Substitutions in a minibinder against a DUF1795 domain protein

The target is a DUF1795 domain-containing protein from Micromonosporaceae.

Target sequence: MCKRTDLRPLAELSLTVARTDPKPPLGQPGAACLFEMRTKDGHEANLRVEAATPASEQEARLLYRATAQVTVMTPAGVITGVGDEAEAYTRRSEPGFKYAEYMVRARTGNLVMKVWLAVGGASYAATETLAPKALTLLKATQAAVPTV

Starting binder: MSREERAERKLEKLAKKLLKRARKYLESQGFDIDTGKLPGPNGPKIFIRYQRLINEAWDEIEAELSKEFRR

The predicted pose of the binder on its target:
């Protein structure tokens, strides 16, 4: 996943990758990568891309449903035209700086994906800035992952 | 009970446990989940650890799903 993820959609944010953390799937074929990044001003930014390919669409539906509950982020609506089903989430917090999060989850057949993008700063990054970038990353990565 | 129903029940229980664990970590560090504020100088470190717990929870759910269907 770390080598598959095209970071060019993030170019406008001027993020520098400080560290990547590739994580092999646990018991399922899939991939994930956490990108630890810094803004130009030295604040934290993070991107996680995760893909799972359960053996069937039935299993993928279960995974998608179960993972909907594992977040403190606020639901931001259903997304149409992205996979077979997709939902967005947002959150704003202050862990010593303003931290804006956007997450999209999508299922297409037996492929379940998550893109979580978070940017720190002196002010909250706008959802209108984060959402298009997360969606572009999800669509590009989805096209690169085999499905059944 | 079908394999799907058994798996769904187990995954929901696991998801609730993993969320509770992550929330407890934040609360133990003084994070107010409702206001989004974290007092003190260690905010960035605490929040990074919390985010890793949430991201790891997805991996644990996927692993449990695999165990339920791998028979």
């Amino acid at each position: 996943m770390c080598k598959r993820t095209d970071l060019r959609p993030l170019a406008e944010l001027s993020l520098t990758v400080a560290r990547t953390d590739p994580k092999p799937p646990l018991g399922q074929p899939g991939a994930a990568c956490l990108f630890e990044m810094r803004t130009k001003d030295g604040h934290e930014a993070n991107l996680r891309v995760e893909a799972a390919t359960p053996a069937s669409e039935q299993e993928a539906r279960l995974l998608y449903r179960a993972t909907a509950q594992v977040t403190v982020m606020t639901p931001a609506g259903v997304i149409t035209g992205v996979g077979d089903e997709a939902e967005a989430y947002t959150r704003r917090s202050e862990p010593g700086f303003k931290y804006a999060e956007y997450m999209v989850r999508a299922r297409t057949g037996n492929l379940v994906m998550k893109v979580w993008l978070a940017v720190g700063g002196a002010s909250y990054a706008a959802t209108e800035t984060l959402a298009p970038k997360a969606l572009t990353l999800l669509k590009a990565t989805q096209a690169a992952v085999p499905t059944v | 009970m079908s394999r799907e129903e058994r798996a769904e029940r187990k995954l929901e229980k696991l998801a609730k446990k993993l969320l509770k664990r992550a929330r407890k970590y934040l609360e133990s560090q003084g994070f107010d989940i409702d206001t989004g504020k974290l007092p003190g100088p260690n905010g960035p470190k605490i929040f990074i650890r919390y985010q890793r717990l949430i991201n790891e929870a997805w991996d644990e759910i996927e692993a449990e799903l695999s165990k339920e269907f791998r028979r």

Every structure here is computed, and each effect comes from a prediction of the interface, not from measurement.

What happens when the binder takes E4→A, A15→E and N55→Y together? Computed binding goes down sharply. Originally, E4 hydrogen-bonds to target Q58, A15 grazes target A66 and V70, and N55 hydrogen-bonds to target K114. The variant cannot be placed reliably on the target, so its contacts are unknown and no single substitution can be blamed.

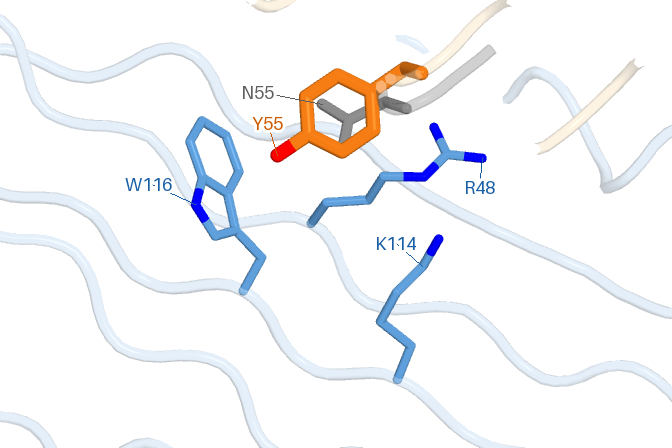
Binder N55→Y near target R48, K114 and W116, with the old side chain gray, the new one orange and target residues blue. The close-ups each come from a single predicted structure, whose polar contacts are dashed; only those that persist from model to model count as bonds in the text.

How do L38→A and I61→T fare in the binder? They are predicted to be damaging. In the loop, alanine keeps the leucine's backbone hydrogen bond to target E94 and its contact with P95. In the second helix, I61 rests against target T67, which the smaller, more polar threonine only brushes. That looser fit may matter, as may the loss of hydrogen bonds to target E101 and K114 elsewhere.

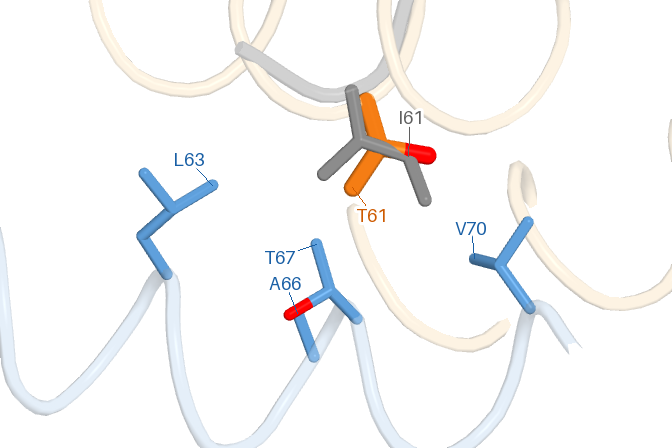
Binder I61→T beside target A66, T67 and V70.

What about binder substitutions E4→S, A7→Q and Y50→S? They are predicted to diminish binding greatly. In the starting design, positions 4 and 7 face target L62, and Y50 lies against target V72. Serine would strip most of the side chain from two contact positions, but with no dependable model of the complex, the cause remains open.

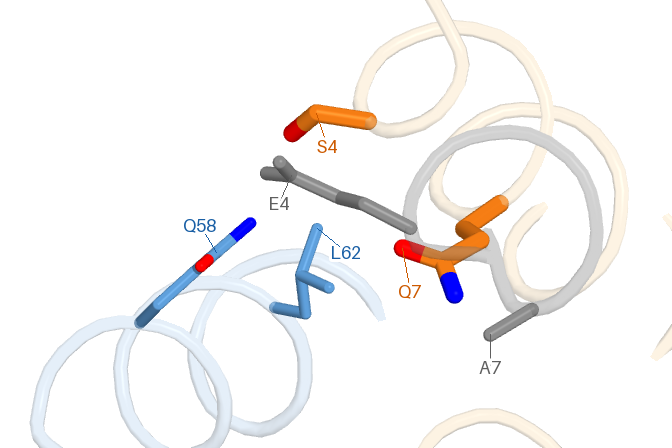
Binder E4→S and A7→Q near target Q58 and L62.

What do Y50→L and L65→H do to the binder? Computed binding goes down. Leucine at 50 still reaches target V72. Histidine at 65 adds hydrogen bonds to target Q28 and the backbone of E59, but gives up the contact with L62. A polar ring may suit the leucines on this target helix poorly, although losing the aromatic ring at 50 could also contribute.

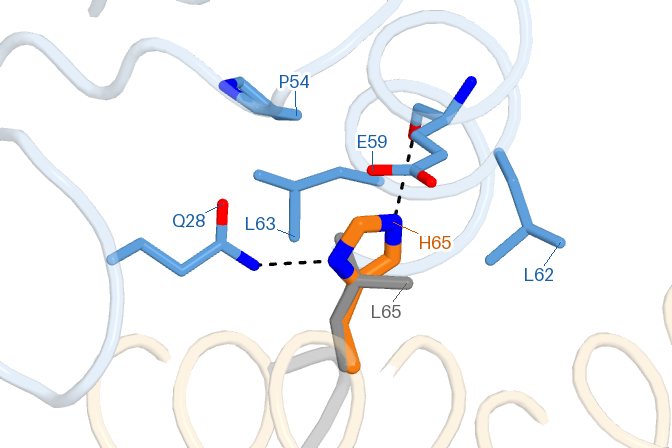
Binder L65→H among target Q28, E59, L62 and L63.

How does the binder respond to R23→M and I48→F? The pair is predicted to be tolerated, and the starting design remains the incumbent, the best so far. Methionine meets target V72 as arginine does, suggesting that this contact needs no charge. Phenylalanine only skims target E44, which the isoleucine touches more fully.

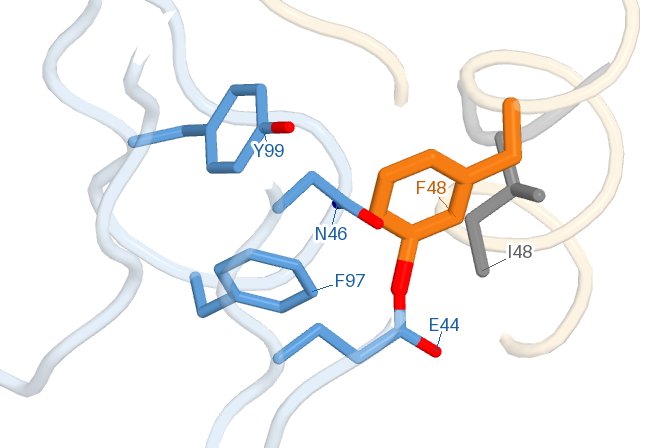
Binder I48→F near target E44 and N46.

What follows from G36→H, W58→Q and L65→Y in the binder? These are predicted to be severely damaging, and no trustworthy bound arrangement emerges. In the incumbent, G36 makes a backbone hydrogen bond to target E94, W58 lies among target E50, T67, R105 and K114, and L65 meets target L62 and L63. Histidine might distort the loop, or tyrosine might crowd the leucines, but neither idea is tested alone.

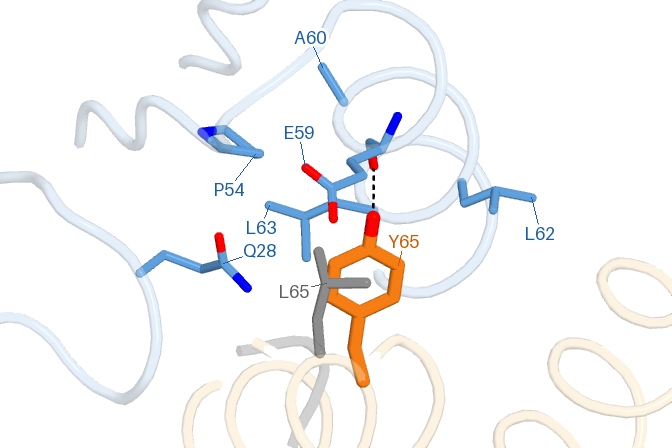
Binder L65→Y near target E59, L62 and L63.

What is the effect of E12→N with Y50→F in the binder? The pair is predicted to boost binding, and this variant becomes the incumbent. Glutamate 12 has no lasting target contact, whereas asparagine hydrogen-bonds to target Q69. Phenylalanine stays against target V72 without tyrosine's hydroxyl, plausibly a better match for a nonpolar neighbor. Binder A15 and I54 also settle against target Q69 and V70, respectively.

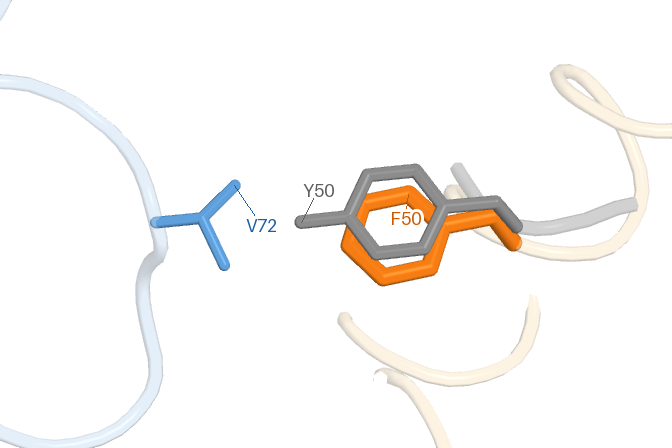
Binder Y50→F beside target V72.

Where do L19→K, I54→V and A57→V take the binder? Computed binding goes down steeply. Lysine 19 trades the leucine's contact with target T71 for one with V70. Shortening I54 removes its contact with target V70, while valine 57 gains one. A charge beside this nonpolar patch, combined with reshuffled packing, is a plausible cause.

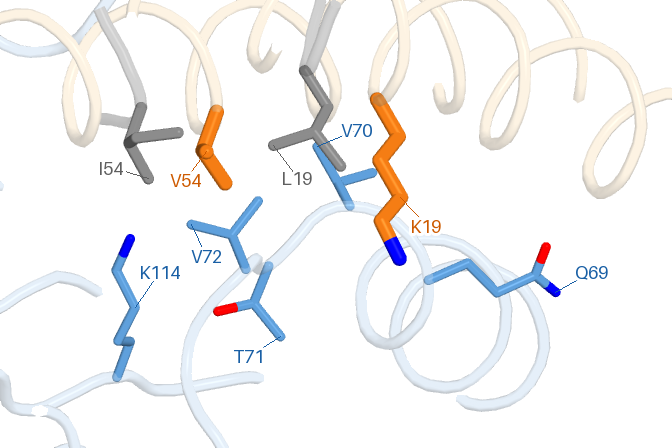
Binder L19→K and I54→V around target V70, T71 and V72.

And if the binder carries E4→K and F50→I? The variant is predicted to diminish binding. Reversing the charge at 4 removes a salt bridge to target R65 and a hydrogen bond to Q58, leaving only contact with L62. Isoleucine hardly reaches target V72, and the binder loop loses both backbone hydrogen bonds to target E94. Any of these losses could contribute.

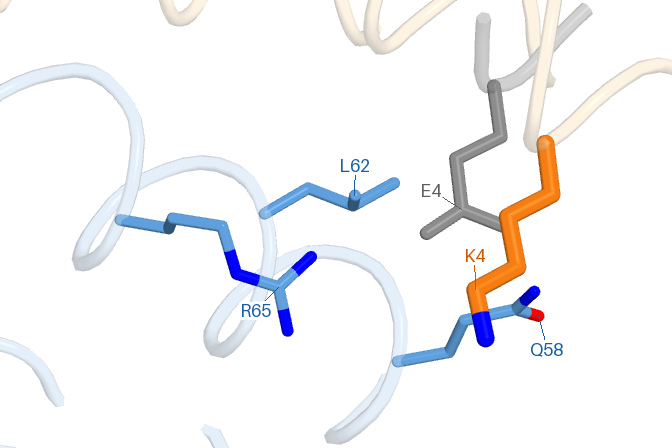
Binder E4→K near target Q58, L62 and R65.

What comes of binder substitutions K37→R and F69→K? They are predicted to be damaging. K37 leans on target E94, but arginine finds no steady partner, and the neighboring L38 loses its backbone hydrogen bond to that residue. F69 covers target Q58, E59 and L62, whereas lysine touches only E59, with no salt bridge to compensate.

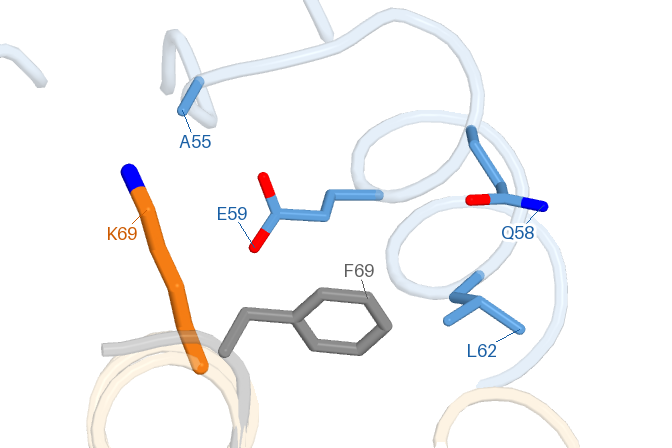
Binder F69→K near target Q58, E59 and L62.

How do F47→Y, I48→Q and F69→M affect the binder? Computed binding goes up markedly, and all three pass into the new incumbent. Tyrosine keeps the ring's contacts with target P95 and Y99, adds S93 and hydrogen-bonds to E101. Glutamine turns a glancing contact with target E44 into a hydrogen bond. Methionine 69 touches only target E59, as lysine did, so the gain more likely comes from giving two target glutamates polar partners. It comes even though binder E4 loses most of its contacts.

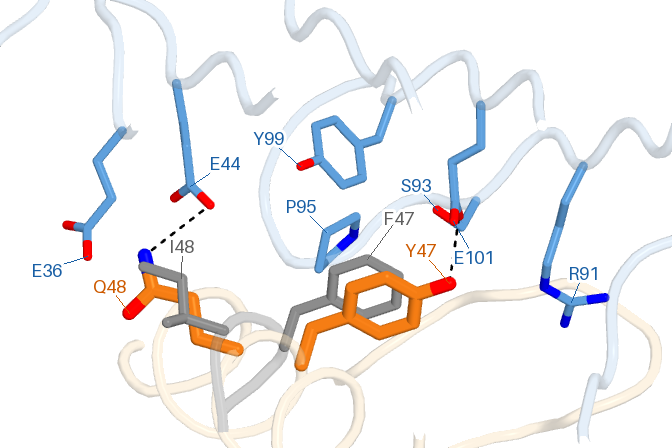
Binder F47→Y and I48→Q with target E44, P95, Y99 and E101.

What happens with N55→D and E62→S in the binder? Computed binding holds about level, and the incumbent stays. Aspartate replaces hydrogen bonds to target R48 and K114 with salt bridges, but sits near the like-charged target E50. Serine takes a negative charge away from that same glutamate, gives up contact with target L63 and hydrogen-bonds to L26 and Q28. The gains and costs may cancel.

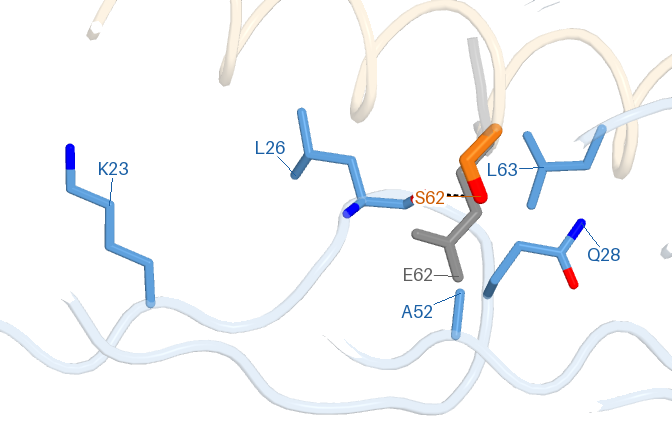
Binder E62→S near target L26, Q28 and L63.

What do N12→D and W58→S mean for the binder? They are predicted to be tolerated, though they are not carried forward. Aspartate preserves the hydrogen bond to target Q69. Tryptophan hydrogen-bonds to target E50 and touches T67, V112 and K114, while serine makes only faint contact with E50 and T67. The large ring therefore seems dispensable despite its broad footprint.

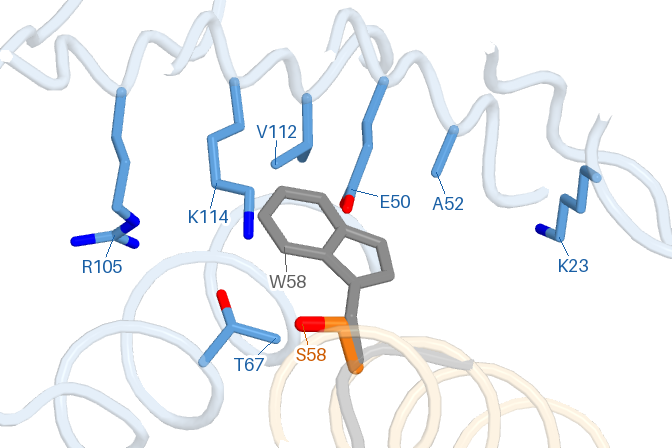
Binder W58→S near target E50, T67, V112 and K114.

How about W58→E, E62→A and S66→N in the binder? The set is predicted to be advantageous and gives the next incumbent. Glutamate 58 keeps contact with target T67 and forms a salt bridge to K114, though it lies near target E50. Alanine 62 removes a negative charge near that residue, fits against target G27 and makes a backbone hydrogen bond to Q28. Asparagine 66 lightly touches the same target loop, where serine has no steady contact. Better placement of charge may explain the gain.

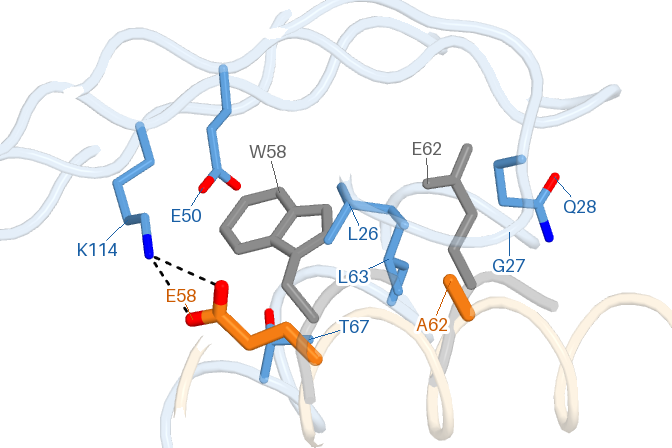
Binder W58→E and E62→A with target G27, Q28, E50 and K114.

What results when the binder receives L11→Y, P44→V and Q51→K? They are predicted to diminish binding substantially. L11 touches target L62 and A66, but the bulkier tyrosine keeps only A66. P44 sits against target P95 and F97, and valine exchanges P95 for E44. Lysine 51 retains the contact with target W116 and adds a salt bridge to E101, which apparently cannot offset the changes elsewhere.

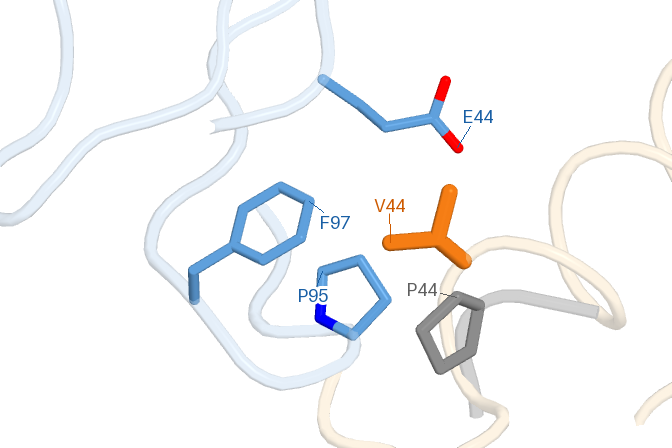
Binder P44→V near target E44, P95 and F97.

What if the binder's Q51→K comes with G43→A and N55→V? This combination is predicted to be tolerated, leaving the incumbent in place. Lysine again pairs with target E101, and alanine's methyl group firms up a slight contact with target P95. Valine still touches target R48 but cannot hydrogen-bond to it or to K114, perhaps offsetting those gains. The result points to L11→Y or P44→V as the likelier trouble in the previous variant.

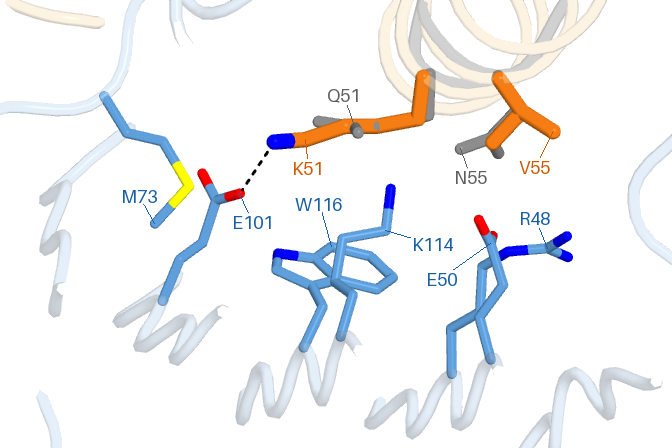
Binder N55→V and Q51→K near target R48, E101, K114 and W116.

How does the binder do with E4→I, F50→Q and A63→Q? Computed binding goes down. Isoleucine 4 adds target L62 to its contact with Q58, and position 63 stays at the fringe of target L26 and G27. Glutamine 50 leaves target V72 to hydrogen-bond with R91, and binder R23 also loses contact with that valine. Uncovering this nonpolar side chain is a plausible cost.

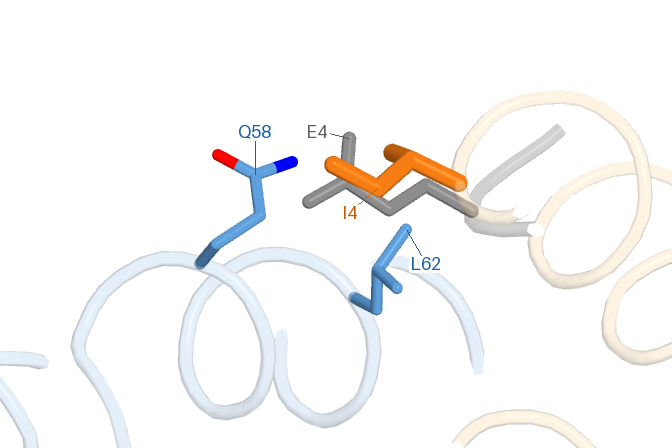
Binder E4→I beside target Q58 and L62.

What do K24→D, D34→E and Q51→K bring to the binder? Computed binding is essentially unchanged, so the incumbent stands. Positions 24 and 34 have no steady target contact before or after. Lysine 51 once more bridges to target E101 while touching W116, but contacts with target S93, E94 and P95 slip elsewhere. This salt bridge brings no evident benefit in any combination tried.

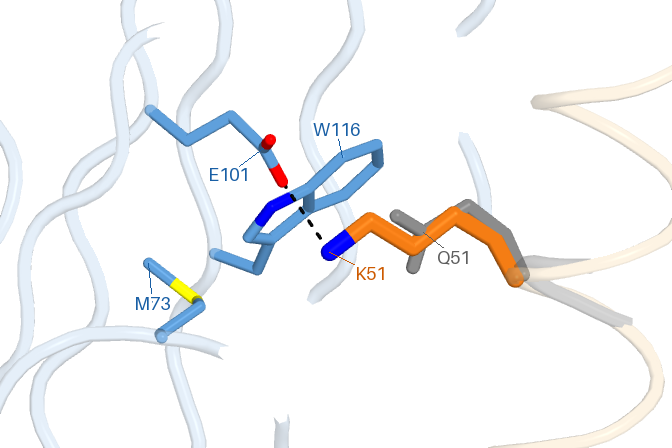
Binder Q51→K near target E101 and W116.

The best design overall carries E12→N, F47→Y, I48→Q, Y50→F, W58→E, E62→A, S66→N and F69→M. Its interface is modelled with confidence, and its predicted binding is far better than at the start.

Final binder: MSREERAERKLNKLAKKLLKRARKYLESQGFDIDTGKLPGPNGPKIYQRFQRLINEAEDEIAAELNKEMRR

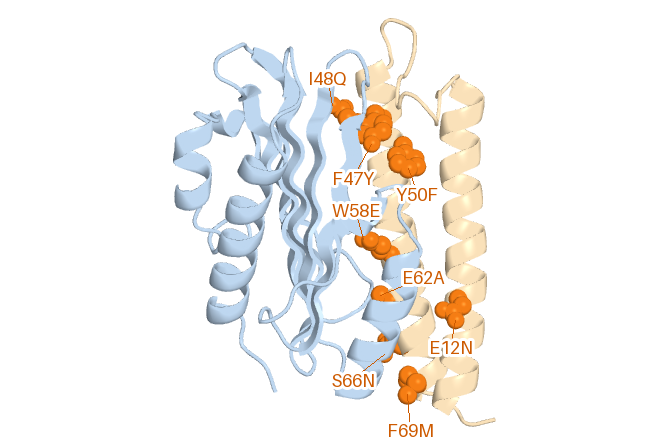
The whole final complex, with the target pale blue, the binder pale orange and side chains that differ from the start as orange spheres.

What does this target want from a binder? The predictions favor nonpolar side chains against its helix and the adjoining loop: binder L11 and L65 at target L62, I61 at T67, I54 at V70, L19 at T71 and F50 at V72. They also favor retaining the binder loop's backbone hydrogen bonds to target E94, with P44 against target P95 and F97.

At polar sites, the predictions favor matched partners: binder Y47 for target E101, Q48 for E44, N12 for Q69 and E58 for K114, plus a small residue at 62 against the target's G27 loop. Binder positions 23, 51 and 55 appear more forgiving. They disfavor variants that replace the ring at binder position 50, put lysine at 19, or place polar rings at 11 or 65. Because the substitutions come in groups, each of these preferences is an inference.